User: The target is a phage protein from Bacteroidales.

Target sequence: MKIDFRKIKVKDYDDKEMCLDISKEVGDSFLRHTSDYGEFDYGHEIFHHGLVEVNAQNAKAIKCYMEQEHFLALIKKAVFPLLDEIINPKNKEDKK

Starting antibody Fv, with heavy (HC) and light (LC) chains each numbered sequentially: VH: QVQLLESGAELARPGASVKLSCKASGYSIKYNPMQWVRQRPGQGLEWIGAIYLYLDTIRYSQKFKGKATLTADTSSSTASMQLSSLASEDSAVYYCARLLVRESYWGQGTSVTVSS VL: DIQMTQSPSSLSASLGGKVTITCKANQDINKRLAWYQHKPGKGPRLLIYYATSLASGISSRFSGSGSGRDYSFSISNLEPEDAATYYCLQGYNYPYTFGGGTKLEIK

The predicted pose of the binder on its target:
């Protein structure tokens, strides 16, 4: 599955949608927190291009490194469900 | 500030087991791998293994499979390494470490002495 | 396991001089290599990551180069505190492996 971190849709308190580019901030979270050179290169791709292939392993890494940063709650609320669907695609107990 | 505080020196007999601990502060050991390295007297550094709770992975150097067992406890923020079936060759200083690509943090080292 | 051959095993150099240490991998490691400094009684210190990049707070007197299987590490304008043992560490594949080390003395 591909995610474009230059085009993350968030909602404000009036339910107005905005499109945010968080690619540099997400990429830099890898730069600061990774212990793995493969992840280091993956973060570089997010930083410069925004659009990346996401599997269960890098979805966990993205979530991990974003939690170690100071992202706003509304940004995490937009991003983490996308990542959780990739990590656990059958986790849909409340779909209303 | 990141700090790694290792347990005290161990004196053991051949065939015994010891458990070394490493208390981490200033970051989450759930979301960051903990690595272990040793240095025998007069020898270079040897990479032992790594534990990464969030990814549910534990990796060992082939030399240390069956010798070392890595665990970690998030509630106490403590990583541990158990060394089993100790022999004189296991006498060394053992380090826990957070080895990021761009930074490294090391414990002060734990001396293990195996003597008959 | 990837083997790292580090040379020389020891060397001695004059204050203000320059030294070069090499590591050779038994396979291509695509610059996934770090250089560490280790002094007795202390934990190792990261100097260079990704073969060529200085770690935070590290003097530009330290440098790294290389690609493929062949890597070099240099210290220019040697100072007394540079006396230490130096190690390369490959991070290409698990298990990670250190070079054998190079003990540097300053005269």
């Amino acid at each position: 599955m591909k995610i474009d971190f230059r085009k993350i849709k968030v909602k404000d308190y009036d339910d107005k949608e905005m499109c945010l580019d968080i690619s540099k901030e997400v990429g830099d979270s890898f730069l600061r927190h990774t212990s793995d050179y493969g992840e280091f290169d993956y973060g570089h791709e997010i930083f410069h291009h925004g659009l990346v292939e996401v599997n269960a392993q890098n979805a966990k890494a993205i979530k991990c490194y974003m939690e170690q940063e100071h992202f706003l709650a509304l940004i995490k609320k937009a991003v983490f469900p996308l990542l959780d669907e990739i990590i656990n695609p059958k986790n849909k107990e409340d779909k209303k | 500030q990141v700090q790694l505080l290792e347990s005290g020196a161990e004196l053991a007999r051949p065939g015994a087991s010891v458990k070394l601990s490493c208390k981490a502060s200033g970051y989450s050991i759930k979301y960051n791998p903990m690595q272990w390295v040793r240095q025998r007297p007069g020898q270079g550094l040897e990479w032992i293994g790594a534990i990464y709770l969030y990814l549910d992975t534990i990796r060992y150097s082939q030399k240390f499979k069956g010798k070392a067992t890595l665990t970690a406890d998030t509630s106490s923020s403590t990583a541990s390494m158990q060394l089993s079936s100790l022999a004189s060759e296991d006498s060394a200083v053992y380090y826990c470490a957070r080895l990021l690509v761009r930074e490294s943090y090391w414990g002060q080292g734990t001396s293990v002495t195996v003597s008959s | 396991d990837i083997q790292m051959t580090q040379s020389p095993s020891s060397l001695s150099a004059s204050l203000g001089g320059k030294v070069t240490i090499t590591c050779k991998a038994n396979q291509d490691i695509n610059k996934r290599l770090a250089w560490y400094q280790h002094k007795p009684g202390k934990g190792p210190r990261l100097l260079i990551y990704y073969a060529t990049s200085l770690a935070s707070g590290i003097s530009s007197r330290f440098s790294g180069s290389g690609s493929g299987r062949d890597y070099s590490f240099s210290i220019s304008n040697l100072e007394p505190e540079d006396a230490a043992t130096y190690y390369c560490l490959q991070g290409y594949n698990y298990p990670y492996t250190f070079g054998g080390g190079t003990k540097l003395e300053i005269k």

Model: All structures and outcomes here come from a structure prediction model, and none has been tested experimentally.

User: The first trial is LC Arg32→Val, in CDR-L1. The arginine lies against the target's Tyr37 and forms a salt bridge with its Asp41. What happens?

Model: The variant scores far below the starting design, and the model cannot place it on the target with confidence. Valine is short and uncharged, so the likely cause is losing the reach and positive charge that pair with Asp41.

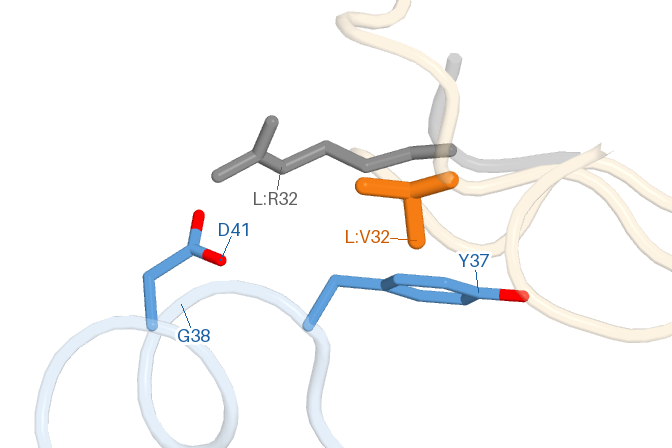
LC Arg32→Val, laid onto the earlier design's pose near Tyr37, Gly38 and Asp41, with the old side chain gray, the new one orange and target residues blue. In every panel, a dashed line is a polar contact in that particular model; the text counts only contacts that most of the models share.

User: What about HC Arg102→Asp, in CDR-H3? This arginine rests against the target's Leu31 and Phe40.

Model: It also scores far below the start, with no reliable docking. Arginine's long side chain can cover hydrophobic residues while leaving its charge exposed. Aspartate would probably hold a negative charge close to them and cover little.

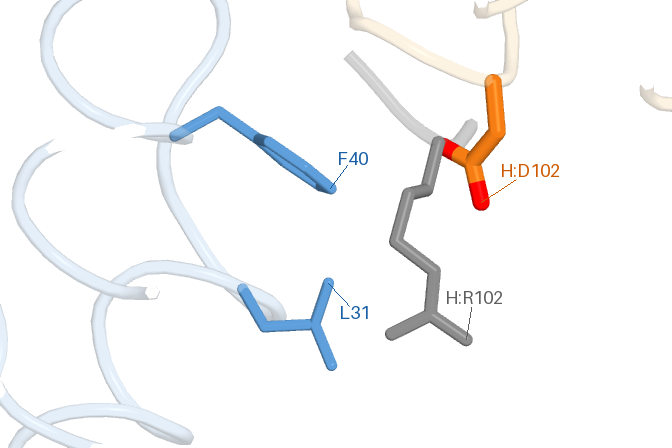
HC Arg102→Asp with the target's Leu31 and Phe40.

User: Next is LC Gly91→Ala, in CDR-L3, where the glycine only grazes the target's Tyr37.

Model: This scores about level with the starting design, which stays in place. Alanine makes fuller contact with Tyr37, so there seems to be room for a methyl group, though it brings no evident benefit.

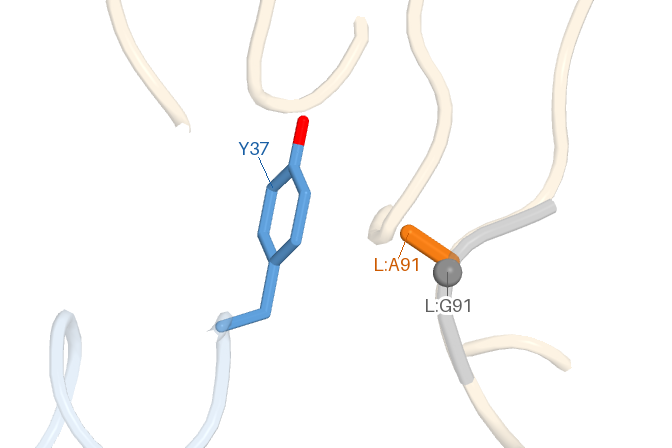
LC Gly91→Ala beside the target's Tyr37.

User: How does HC Tyr31→Lys fare? The tyrosine, in CDR-H1, sits against the target's Cys64.

Model: It scores far above the start and becomes the best design so far. Lysine keeps the Cys64 contact, lies along the target's Gln68 and makes a backbone hydrogen bond with it. HC Tyr54 also settles against the target's Tyr65. A slender, flexible side chain may let the loop fit this helix more closely, and its charge may suit the nearby Glu67.

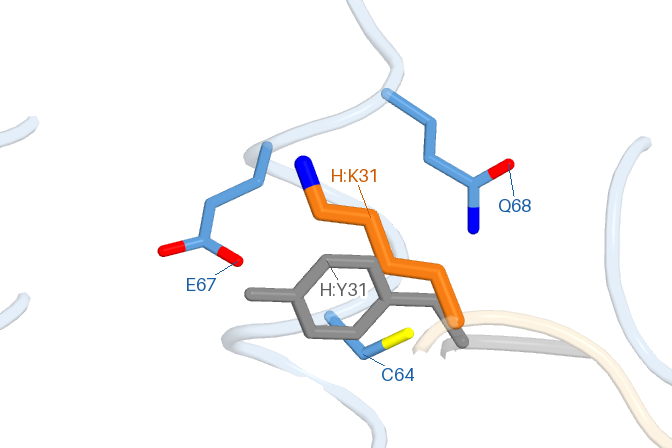
HC Tyr31→Lys with the target's Cys64, Glu67 and Gln68.

User: With HC Lys31 carried forward, what does HC Arg102→Tyr do? The arginine's partners are the target's Leu31 and Phe40.

Model: The result is far below the best design so far. Tyrosine still touches Leu31 and meets the target's Arg32, but loses Phe40. Taken with the aspartate trial, this suggests the site needs arginine's length and flexibility, and possibly its charge.

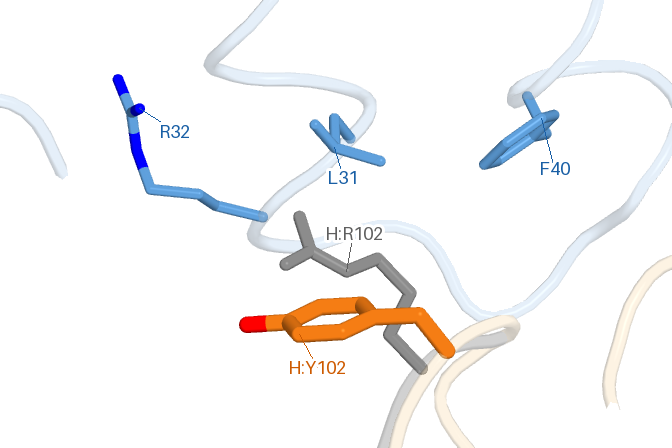
HC Arg102→Tyr with the target's Leu31, Arg32 and Phe40.

User: And LC Arg32→Tyr, replacing the residue that touches the target's Tyr37 and pairs with Asp41?

Model: That scores far below the best design so far, and the model finds no dependable arrangement for the complex. Tyrosine offers bulk and a hydrogen bond donor, but apparently neither replaces a positive charge facing Asp41.

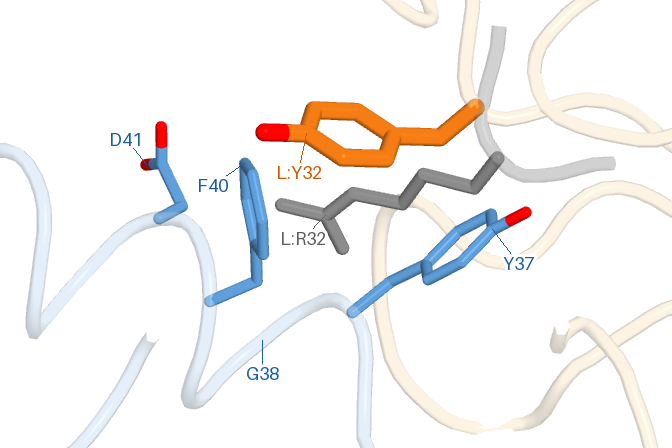
LC Arg32→Tyr with the target's Tyr37, Gly38, Phe40 and Asp41.

User: Now HC Tyr54→Phe, in CDR-H2. The tyrosine contacts the target's Cys64 and Tyr65 and hydrogen bonds to the latter.

Model: This one falls below the best design so far. Phenylalanine keeps both ring contacts, but the hydrogen bond is gone. Since the residues differ only by a hydroxyl, that bond is the probable reason.

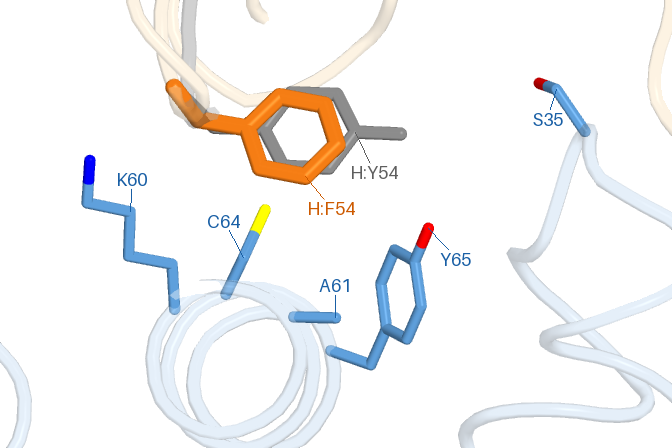
HC Tyr54→Phe with the target's Ser35, Lys60, Ala61, Cys64 and Tyr65.

User: In the same loop, HC Tyr52 hydrogen bonded to the target's Tyr65 at the start but now only brushes Ser35. What comes of HC Tyr52→Glu?

Model: It scores far below the best design so far. Glutamate makes no lasting contact with the target, and losing so faint a touch hardly explains the drop. The ring may support the loop's shape, or a negative charge may be unwelcome near the target's acidic residues.

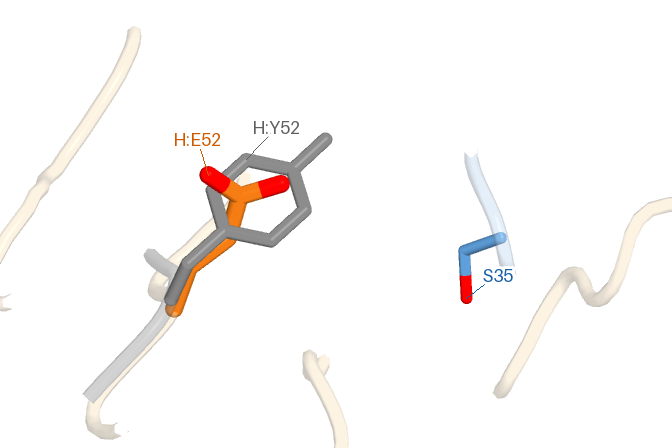
HC Tyr52→Glu near the target's Ser35.

User: What about LC Gly91→Gln, where the glycine lightly touches the target's Tyr37?

Model: The variant lands below the best design so far. Glutamine rests against Tyr37, while HC Leu55 loses its contact with the target's Lys60. Alanine was tolerated here, so the longer, polar side chain may crowd the space and shift the antibody.

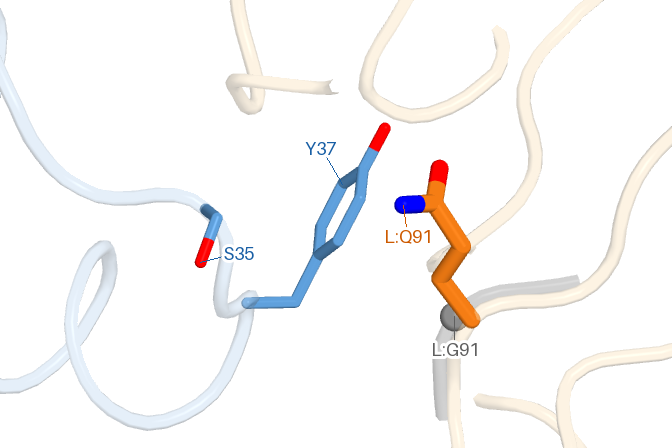
LC Gly91→Gln with the target's Ser35 and Tyr37.

User: The next trial is LC Tyr50→Met, in CDR-L2. The tyrosine lies against the target's Tyr37, Phe40 and Asp41, with a backbone hydrogen bond to Tyr37 and a hydrogen bond to Asp41.

Model: Methionine here scores far below the best design so far. It keeps the backbone bond and the contacts with Tyr37 and Phe40, but loses Asp41 entirely, and HC Leu55 comes away from the target's Lys60. A flexible thioether probably replaces neither the hydroxyl's bond nor the flat ring's fit among aromatic neighbors.

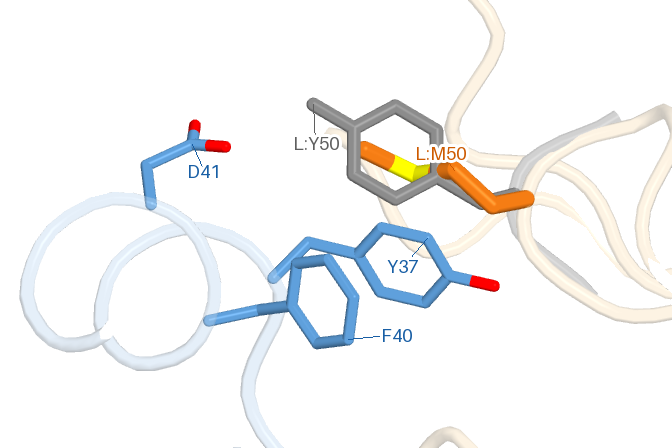
LC Tyr50→Met with the target's Tyr37, Phe40 and Asp41.

User: And LC Tyr92→Asn? This CDR-L3 tyrosine has no consistent contact with the target.

Model: It scores above the best design so far and takes its place. Asparagine makes no consistent contact either, but LC Tyr96 gains a hydrogen bond to the backbone of the target's Ser35, while HC Leu55 loses its close contact with Lys60. The effect looks indirect: a smaller residue may let CDR-L3 settle differently.

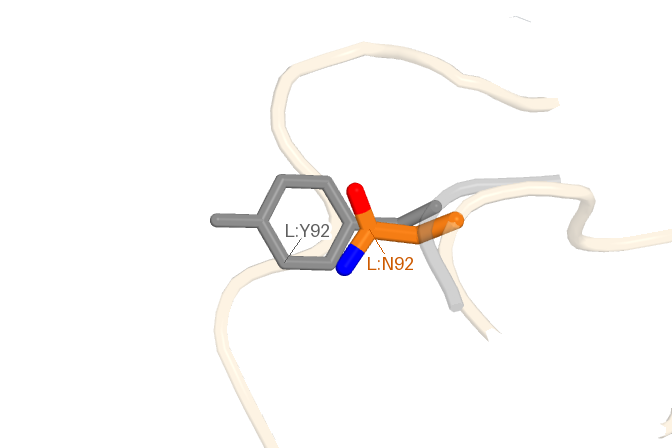
LC Tyr92→Asn, with no target residue close enough to be drawn.

User: The design now carries HC Lys31 and LC Asn92. What does HC Tyr54→Phe do in this setting? The tyrosine still touches the target's Cys64 and Tyr65 and hydrogen bonds to Tyr65.

Model: Again it scores below the best design so far. Phenylalanine keeps only Cys64. Elsewhere, HC Leu55 regains the target's Lys60 and HC Leu99 makes a backbone hydrogen bond with Ser35, while HC Leu100 leaves Thr34. The same outcome in both settings supports a role for the hydroxyl's bond to Tyr65.

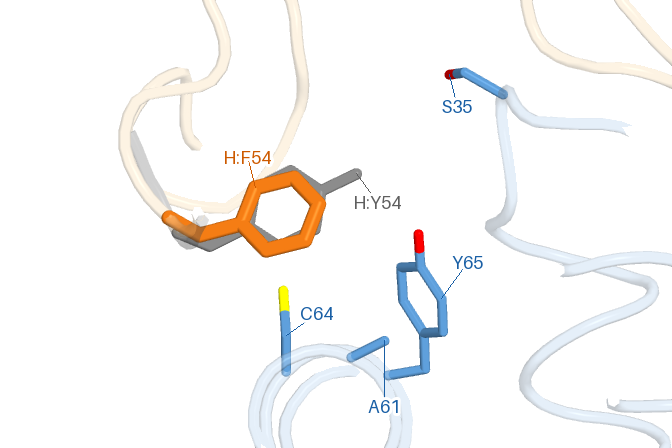
HC Tyr54→Phe with the target's Ser35, Ala61, Cys64 and Tyr65.

User: Its neighbor HC Leu55 only skims the target's Glu39, Gln57, Lys60 and Ala61. How does HC Leu55→Tyr do?

Model: It comes in far below the best design so far, and the antibody's placement becomes uncertain. Light contact need not mean spare room: a long, rigid ring may not fit among these residues, though that is hard to confirm without a reliable structure.

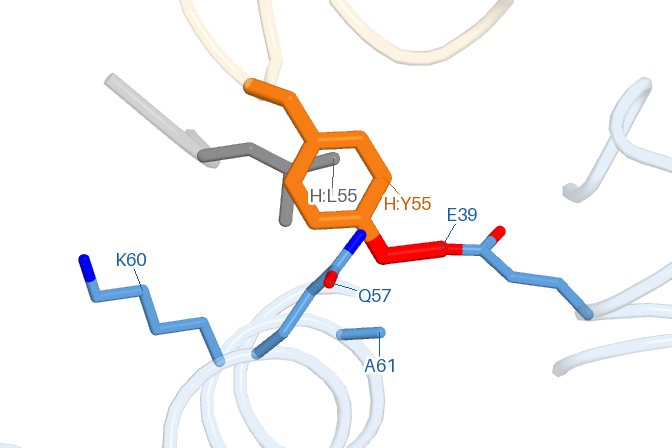
HC Leu55→Tyr with the target's Glu39, Gln57, Lys60 and Ala61.

User: Next is LC Tyr50→Phe. The tyrosine contacts the target's Tyr37, Phe40 and Asp41, with hydrogen bonds to Tyr37 and Asp41.

Model: This scores below the best design so far. Phenylalanine retains Phe40 and Tyr37, including the backbone bond, but loses Asp41. A new hydrogen bond from HC Thr57 to the target's Gln57 does not make up for it. Methionine lost the same Asp41 contacts and fell further, which suggests that ring and hydroxyl both contribute.

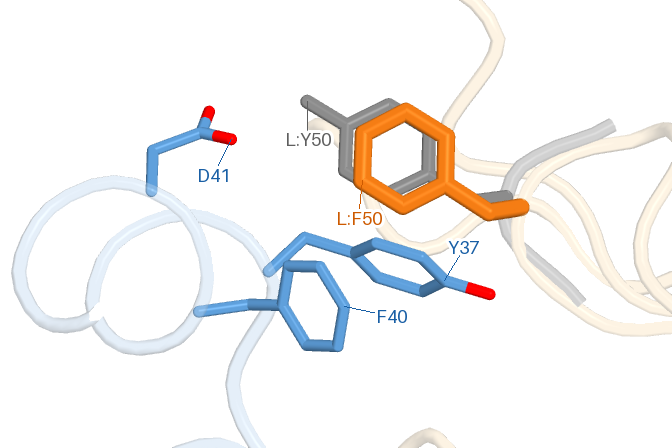
LC Tyr50→Phe with the target's Tyr37, Phe40 and Asp41.

User: What happens with LC Tyr94→Lys, in CDR-L3? The tyrosine hydrogen bonds to the target's Asp36.

Model: It scores about the same as the best design so far and is not carried forward. Lysine forms a salt bridge with Asp36. HC Tyr54 gains a hydrogen bond to the target's Glu39 and a contact with Ala61, and HC Leu55 meets Lys60, but HC Leu100 loses Thr34 and LC Tyr49 loses Phe40. Asp36 seems to accept either partner, and the other shifts may cancel out.

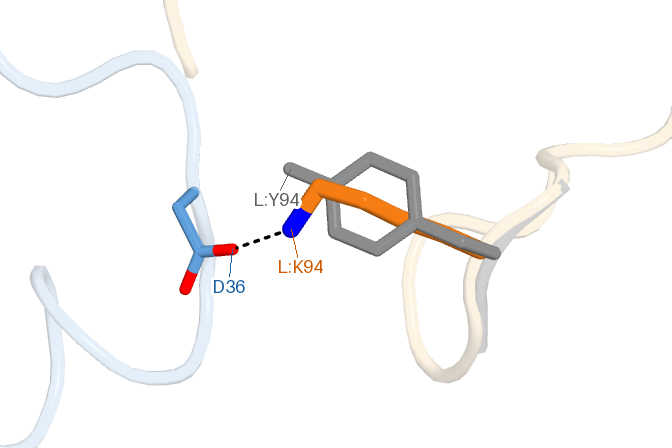
LC Tyr94→Lys with the target's Asp36.

User: And LC Arg32→Met, in place of the arginine that lies on the target's Tyr37 and bridges to Asp41?

Model: The variant scores far below the best design so far. Methionine keeps Tyr37 but cannot form the salt bridge. In CDR-H1, HC Lys31 loses a contact it had acquired with the target's Glu67, and HC Asn32 loses its hydrogen bond to Gln68. A long side chain without the charge appears insufficient.

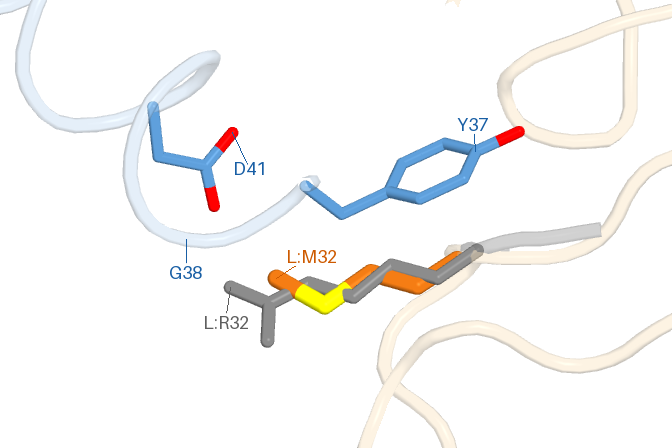
LC Arg32→Met with the target's Tyr37, Gly38 and Asp41.

User: What about LC Arg32→Lys, starting from the same contacts with the target's Tyr37 and Asp41?

Model: Lysine scores roughly even with the best design so far, so arginine stays. It preserves both the Tyr37 contact and the salt bridge. Valine, tyrosine and methionine all scored far below, which points to positive charge on a long side chain as the requirement.

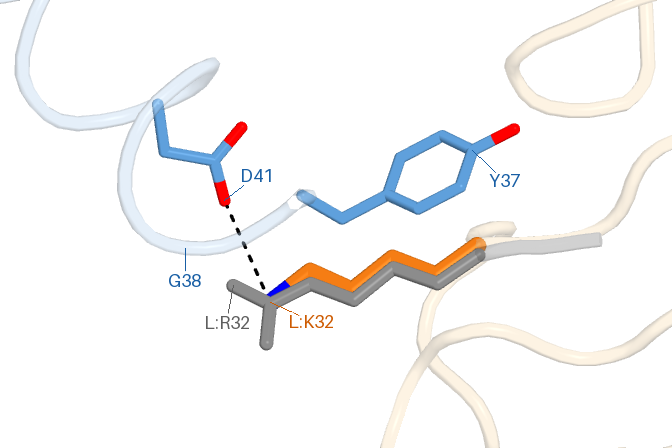
LC Arg32→Lys with the target's Tyr37, Gly38 and Asp41.

User: Then there is HC Tyr54→Gln, replacing the ring that touches the target's Cys64 and Tyr65 and hydrogen bonds to Tyr65.

Model: That ends up far below the best design so far. Glutamine holds no steady contact with the target. HC Lys31 also loses the target's Glu67, HC Asp56 its salt bridge with Lys60, and HC Leu100 its contact with Thr34. Phenylalanine cost less, so the ring probably seats this loop and the hydroxyl refines the fit.

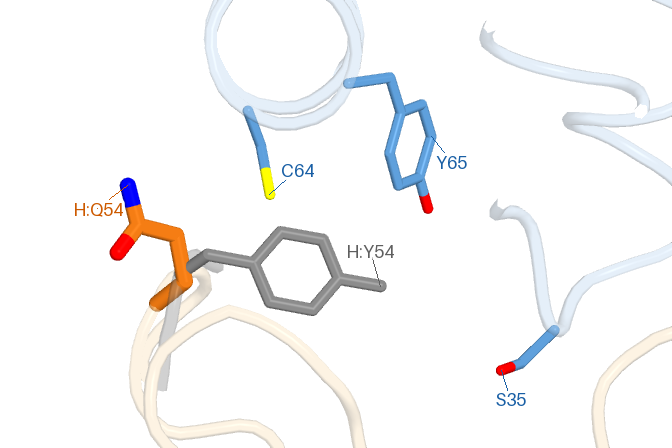
HC Tyr54→Gln with the target's Ser35, Cys64 and Tyr65.

User: Which design is best overall, and what does this target want from a binder?

Model: The best design combines HC Tyr31→Lys and LC Tyr92→Asn. It scores far above the start, with a confidently predicted interface.

Final sequences: VH: QVQLLESGAELARPGASVKLSCKASGYSIKKNPMQWVRQRPGQGLEWIGAIYLYLDTIRYSQKFKGKATLTADTSSSTASMQLSSLASEDSAVYYCARLLVRESYWGQGTSVTVSS VL: DIQMTQSPSSLSASLGGKVTITCKANQDINKRLAWYQHKPGKGPRLLIYYATSLASGISSRFSGSGSGRDYSFSISNLEPEDAATYYCLQGNNYPYTFGGGTKLEIK

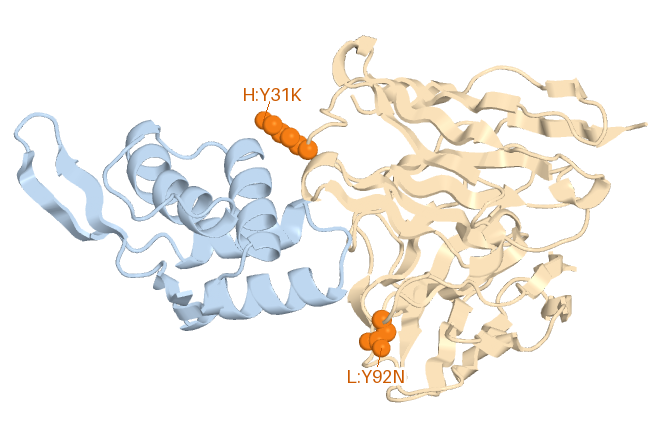
The whole final complex, with the target pale blue, the binder pale orange and side chains that differ from the start as orange spheres.

Around the target's Tyr37, Phe40 and Asp41, the predictions favor arginine or lysine at LC position 32 and tyrosine at LC position 50, both engaging Asp41. They also favor HC Arg102 across the target's Leu31 and Phe40.

Along the helix bearing the target's Cys64, Tyr65, Glu67 and Gln68, they favor HC Tyr54 with both ring and hydroxyl, and HC Lys31, which forms a salt bridge with Glu67 in the final model. HC Asn32 and HC Asp56 add bonds to the target's Gln68 and Lys60, though neither was varied.

The target's loop from Thr34 to Asp36 is met by HC Val101, also never varied, and by LC Tyr96 and LC Tyr94, where lysine does about as well. Nearby, the predictions favor asparagine over tyrosine at LC position 92, and glycine or alanine over glutamine at LC position 91.

They argue against removing the charge facing Asp41, stripping the hydroxyl from LC Tyr50 or HC Tyr54, or replacing HC Arg102 with aspartate or tyrosine. Glutamate at HC position 52 and tyrosine at HC position 55 are also best avoided, however lightly the existing residues touch the target.